The target is 7,8-dihydroneopterin aldolase, a folate biosynthesis enzyme, from the Terrabacteria group.

Target sequence: MADRIELKGLKAHGYHGCLDFERRDGQDFICDVTLWLDFSGAAASDELDDTVNYADIAATAHGILTGTPRNLIETVATEIAEAVLADDDARAERGLSPLLHAVEVTIHKPHAPIPLDFDDAAVTARRSRKKRLA

Starting nanobody (VHH) sequence: QVQLQESGGGLVQAGGSLRLSCAVSGSISNIIREDWYRQAPGKQRELVASLIGGILTNYADSVKGRFTITRDNAKNTVYLQMNSLKPEDTAVYYCHALVILADGSSKAYHYWGQGTQVTVSS

The predicted pose of the binder on its target:
Amino acid sequence: MADRIELKGLKAHGYHGCLDFERRDGQDFICDVTLWLDFSGAAASDELDDTVNYADIAATAHGILTGTPRNLIETVATEIAEAVLADDDARAERGLSPLLHAVEVTIHKPHAPIPLDFDDAAVTARRSRKKRLA
Amino acid sequence: QVQLQESGGGLVQAGGSLRLSCAVSGSISNIIREDWYRQAPGKQRELVASLIGGILTNYADSVKGRFTITRDNAKNTVYLQMNSLKPEDTAVYYCHALVILADGSSKAYHYWGQGTQVTVSS
């Protein structure tokens, strides 16, 4: 029963793929990110430090999508999810607790070079935190 | 294990230039983000420049137009070119990286260098 924050439809031009023309020419990718958390504290305090800033999530996702080419969009989705969790962990360096329970990242590749008619090809990576002893 | 080794700090006159280097070593699958931070005495550590995915750059307002972050992929080294230096740029500069290790986990980890002193005399 967690609250969530969603960033949907982030478009980026990137060079992910296994084929030479994908690496040369690139294509448009679309990213959705869902963050699972409890933001009731942030709603009460109205403080940015008490939530996850979706502008930071967007910059992270966009940088990875436009950055180092990967063979698989599974890899891209996984790296975005893990980067988001690592930044949440780094809140401890500012004396703050981690906020996220889970991250879900979907990467759409609607122009995947498949010689068939289809609307979209997409993968979803989900990463959850294990419960900790208190 | 991943190690970050800064170099290139020193004493420079105002208006001068300096290039910091950060060599990144270890069993790395991917480097997701590389940053330069700085900390002046009595101040909080602040982000100076970021390089995300090897391409997307971001800079603190105080250094825009004067500092440039780049990397050499062959040497696995990130640089901070600092031009038009001012006395207020005096600080310890730290290299930081967010890294996926080559251990099959896909987890990302933060790593920090030891810092290098930059002193700008007026």

The site comprises two helical stretches of the target, A59 to T66 and T78 to E93, and the loop between them, which carries G67, T68 and R70. Numbering is sequential along each chain, and all replacements are in the binder. Every structure and binding effect described here is a computational prediction, not a measurement.

## Round 1

What does A108K, in CDR3, do to the starting design?

Result: It is expected to reduce affinity greatly. Alanine rests against target E82, so lysine might seem a natural partner, but the variant cannot be placed reliably on the target. The long side chain may lack room. The starting design remains the running best.

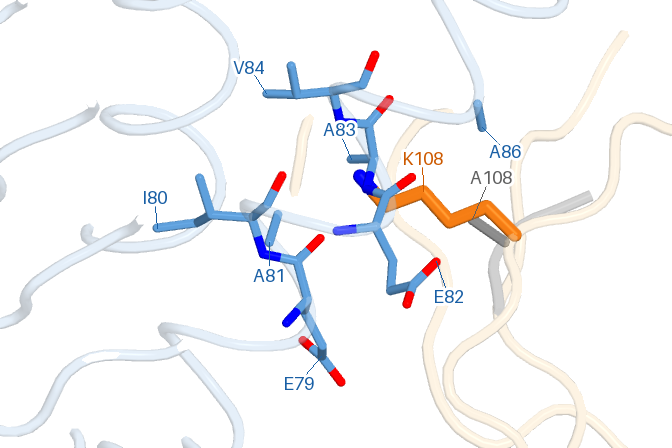
A108K laid onto the earlier design's pose near target E82 and A83, with the old side chain gray, the new one orange and target residues blue. Each close-up shows one of several predicted models, with close polar atoms joined by dashes; the text follows the consensus of the predictions, so the two can differ.

## Round 2

How does S106I, also in CDR3, fare?

Result: It is expected to enhance affinity and is carried forward. Serine only grazes target T78 and E82, whereas isoleucine packs against T78. The added nonpolar contact probably outweighs binder I52 losing touch with target G63.

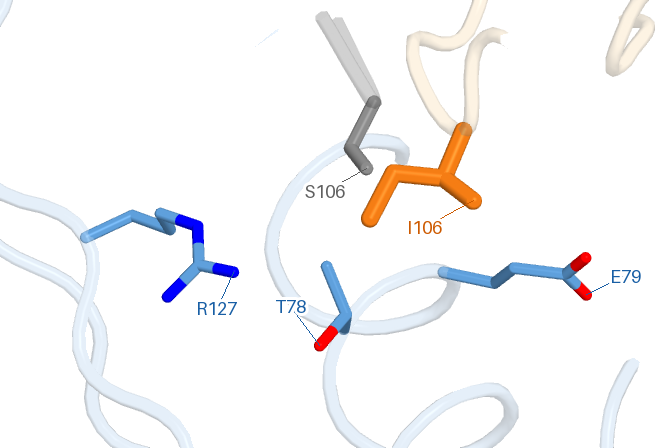
S106I with target T78, E79 and R127.

## Round 3

What follows from L98F/V99L in CDR3?

Result: The pair is expected to enhance affinity and joins the running best. At 98, leucine contacts only target A83, while phenylalanine spans A83, A86 and D87. Neither residue at 99 makes a lasting contact, so the ring is the likelier contributor, though this round cannot separate the two.

Binder S29 and N30 also gain hydrogen bonds to target T68, and binder I32 reaches target T60. Binder R33 loses its salt bridge to target D87, binder L56 leaves target A59, and binder K107 no longer sits near the like-charged target R132.

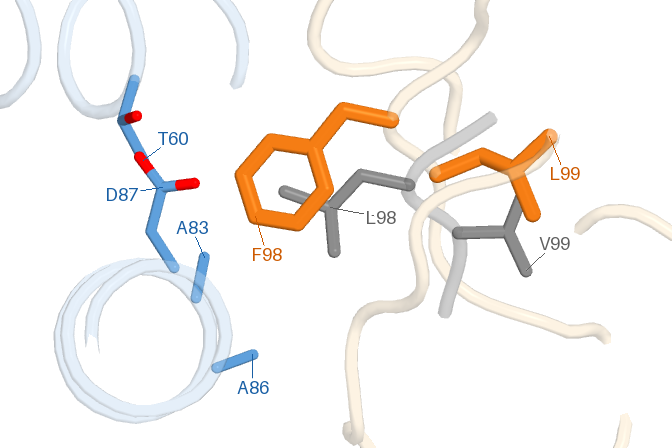
L98F/V99L with target T60, A83, A86 and D87.

## Round 4

What happens with E34M/G104D, in CDR1 and CDR3?

Result: Together they are expected to reduce affinity sharply, and both are dropped. Neither position contacts the target steadily, before or after, yet binder S29 loses its backbone hydrogen bond to target R70, and binder N30 its hydrogen bond to target E79. The effect appears indirect and cannot be assigned to either replacement.

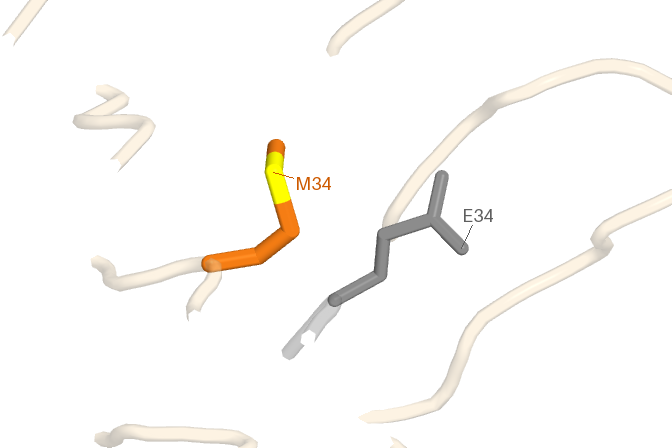
E34M, with no target residue close enough to be drawn.

## Round 5

How does S29M, in CDR1, compare with the running best?

Result: Methionine is expected to reduce affinity, so serine stays. Serine hydrogen-bonds to target R70 and, through its backbone, to both T68 and R70. Methionine lies against both but keeps only the T68 bond, and binder N30 loses its bond to target E79. New packing against target I64, G67 and A90 apparently does not compensate.

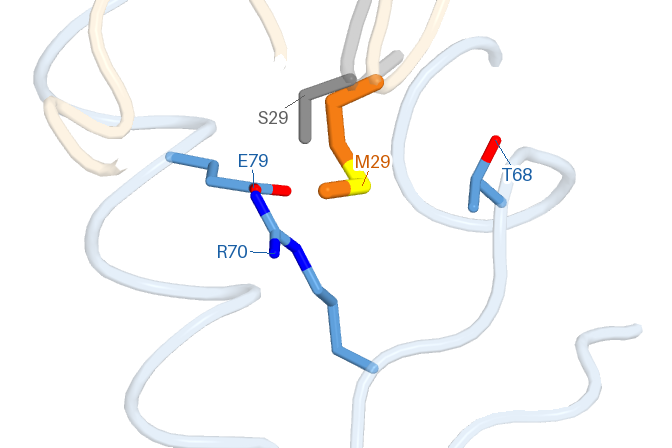
S29M with target T68, R70 and E79.

## Round 6

What is the effect of I55N in CDR2?

Result: This replacement is expected to enhance affinity and gives a new running best. Isoleucine sits against target T66, while asparagine only brushes H62 and T66. The contacts do not explain the gain, though a polar side chain may suit a partly exposed position.

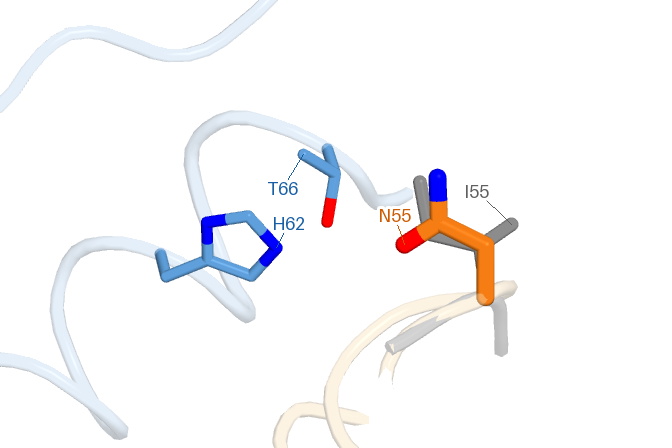
I55N with target H62 and T66.

## Round 7

What does G53N do in the same loop?

Result: It is expected to reduce affinity substantially, and glycine is retained. Glycine lightly touches target G63 and T66. Asparagine hydrogen-bonds to both backbones and to the T66 side chain, and presses against G63, but binder N30 loses its bond to target E79. Fitting a side chain here may strain the loop or shift the binder.

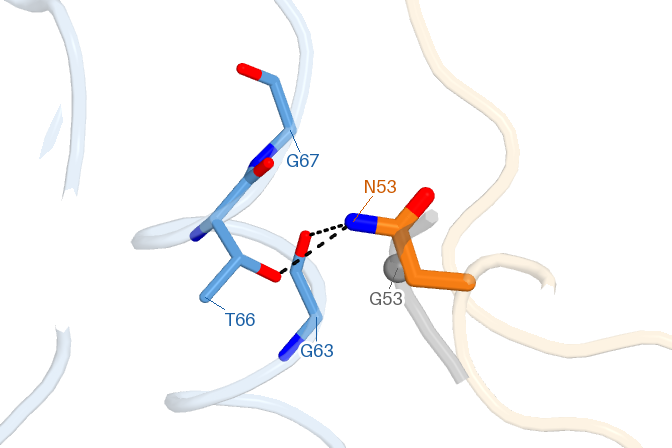
G53N with target G63, T66 and G67.

## Round 8

How does the design respond to F98V in CDR3?

Result: Valine is expected to reduce affinity greatly and is discarded. Where the ring covers target A83, A86 and D87, valine merely skims D87. Binder S29 and N30 lose hydrogen bonds to target T68, with N30 packing against target R70 and E79 instead, and binder R33 regains its salt bridge. This single replacement shows that F98 matters, probably because it fills space along the helix.

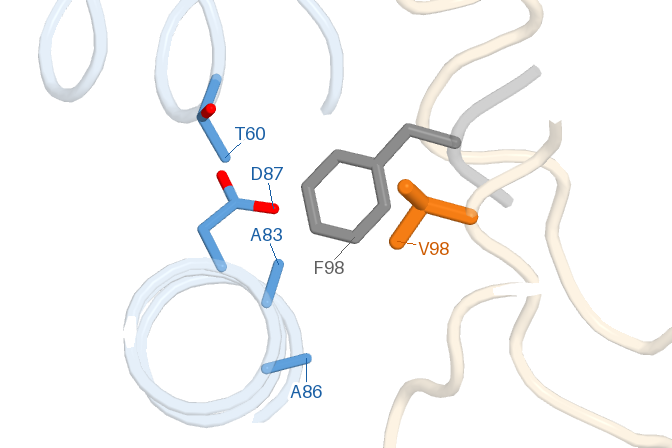
F98V with target T60, A83, A86 and D87.

## Round 9

What comes of N30F/I106V, in CDR1 and CDR3?

Result: The combination is expected to reduce affinity markedly, leaving the running best unchanged. Phenylalanine contacts target G63, I64, G67 and T68 but gives up asparagine's hydrogen bonds to T68 and E79. Binder S29 also loses its T68 bond. Valine keeps isoleucine's contacts with target T78 and E79, so suspicion falls on N30F, without proof.

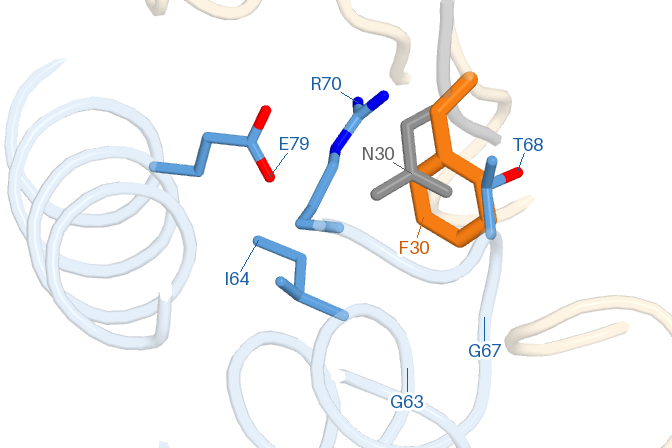
N30F with target G63, I64, G67, T68 and E79.

## Round 10

Does L56I, in CDR2, change anything?

Result: It is expected to reduce affinity, and leucine stays. Both side chains rest against target H62, so the contacts offer no explanation. Isoleucine's branch near the backbone may fit less comfortably.

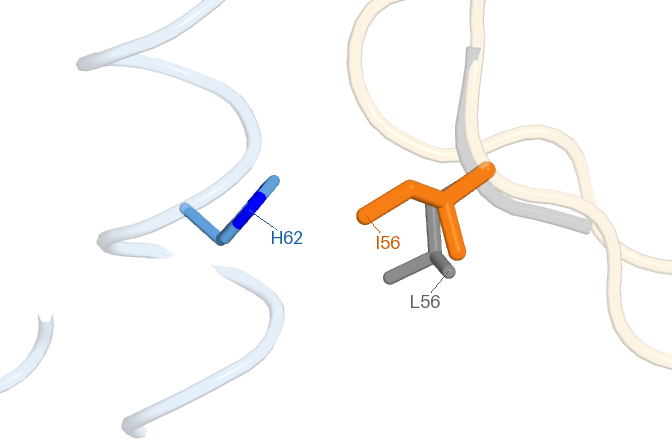
L56I with target H62.

## Round 11

How does S29R/F98L, in CDR1 and CDR3, perform?

Result: These replacements are expected to reduce affinity sharply and are not kept. Arginine trades serine's hydrogen bonds to target T68 and R70 for glancing contact with T75 and E79. Leucine retains target A83 but loses A86 and D87. Binder N30 also loses contacts with target T68, while binder R33 recovers its salt bridge. Either replacement could be responsible.

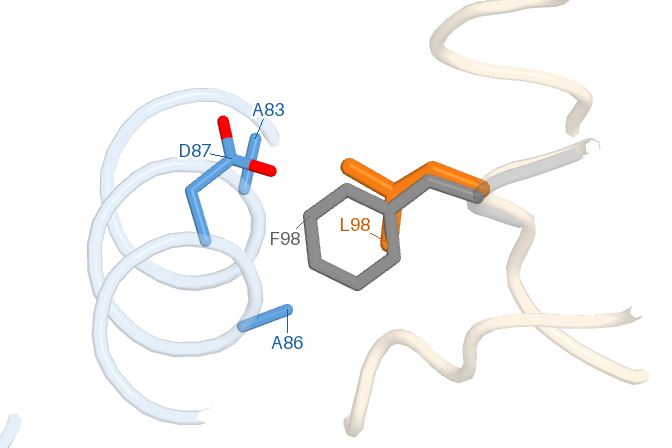
F98L, with the old binder laid onto the new pose, beside target A83, A86 and D87.

## Round 12

What about S29N/F98Y at the same positions?

Result: This pair is expected to reduce affinity greatly, so the running best stands. Serine bonds to the target loop and phenylalanine covers the helix, but the variant has no dependable bound structure to compare. The cause remains unresolved.

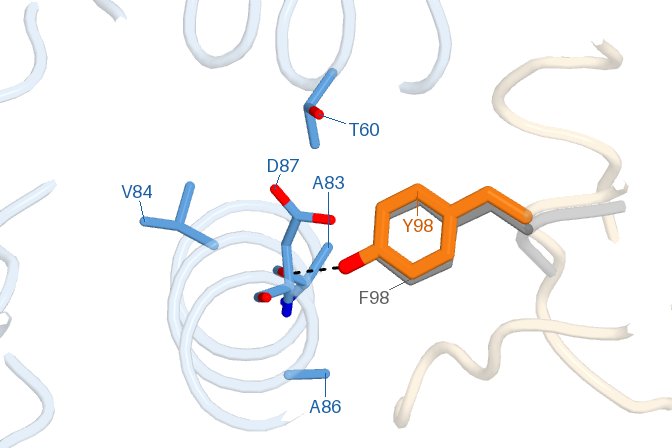
F98Y with target T60, A83, V84, A86 and D87.

## Round 13

What does N30D/I32L do in CDR1?

Result: It is expected to reduce affinity by a wide margin and is set aside. Aspartate keeps the hydrogen bonds to target T68 but loses the one to E79, plausibly because it lacks asparagine's donor group and repels glutamate. At binder position 32, packing moves from target T60 and I64 to G63 and I64. Binder L56 and I100 lose contact with target H62 and E79, respectively. Neither replacement is tested alone.

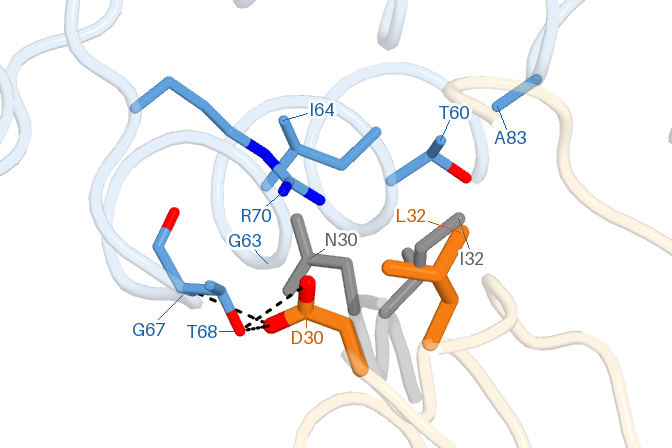
N30D/I32L with target T60, G63, I64 and T68.

## Round 14

Where does G54Y/F98Y, in CDR2 and CDR3, lead?

Result: The two tyrosines are expected to reduce affinity substantially, and neither is kept. Glycine grazes target T66, whereas tyrosine at 54 lies against target G67. Tyrosine at 98 still packs against target A83 and D87 and adds hydrogen bonds to their backbones, but loses A86. Its hydroxyl may displace the ring, although losing glycine's flexibility could also matter.

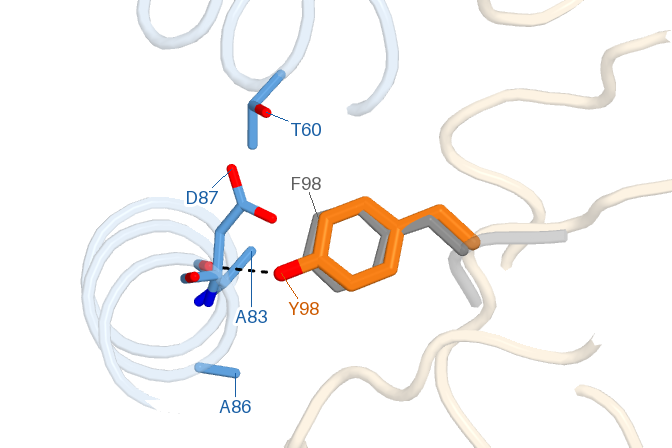
F98Y with target T60, A83, A86 and D87.

## Round 15

How does I32V/G53N, in CDR1 and CDR2, turn out?

Result: It is expected to reduce affinity greatly and is dropped. Valine preserves the contacts with target T60 and I64. Asparagine replaces glycine's light touch with packing against target G63 and a hydrogen bond to its backbone. These contacts do not explain the loss, but round 7 suggests that G53N alone could account for it.

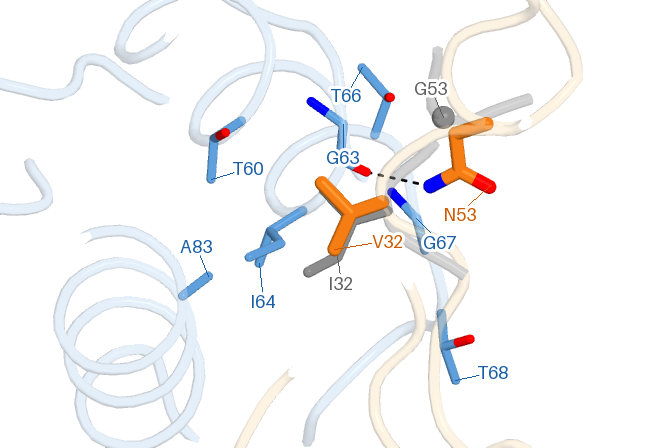
I32V/G53N with target T60, G63, I64 and T66.

## What this target wants

The overall best design carries I55N/L98F/V99L/S106I, a set expected to enhance affinity greatly over the start.

Final sequence: QVQLQESGGGLVQAGGSLRLSCAVSGSISNIIREDWYRQAPGKQRELVASLIGGNLTNYADSVKGRFTITRDNAKNTVYLQMNSLKPEDTAVYYCHAFLILADGSIKAYHYWGQGTQVTVSS

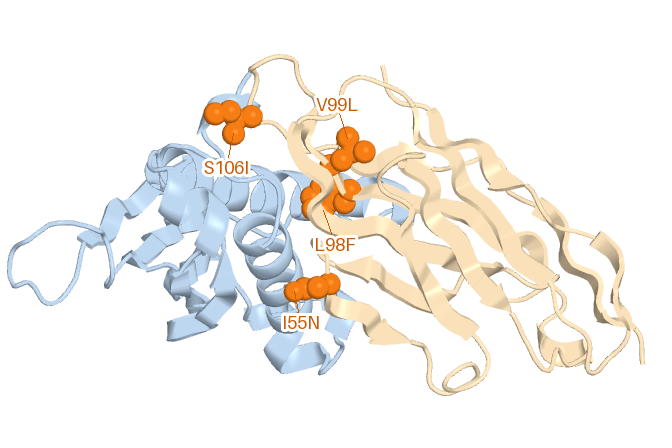
The whole final complex, with the target pale blue, the binder pale orange and side chains that differ from the start as orange spheres.

The predictions favor nonpolar packing on the target's helices. Binder F98 covers target A83, A86 and D87, and binder I106 covers target T78 and E79. Binder I100 and A108 add packing along that helix, and binder H110 hydrogen-bonds to target D87. On the other helix, binder I32 meets target T60 and I64, while binder I52 and L56 meet target A59 and H62, respectively.

At the target's loop, they favor small, neutral polar side chains: binder S29 and N30 together hydrogen-bond to target T68, R70 and nearby E79. In CDR2, they prefer glycine to asparagine at 53, asparagine to isoleucine at 55, and leucine to isoleucine at 56.

They disfavor methionine at binder position 29, valine at 98 and lysine at 108. Tyrosine at 98 and phenylalanine or aspartate at 30 also look unpromising, though these appear only in pairs. Extra contacts, including the binder R33 salt bridge, do not seem worth disturbing the CDR1 hydrogen bonds or the packing of F98.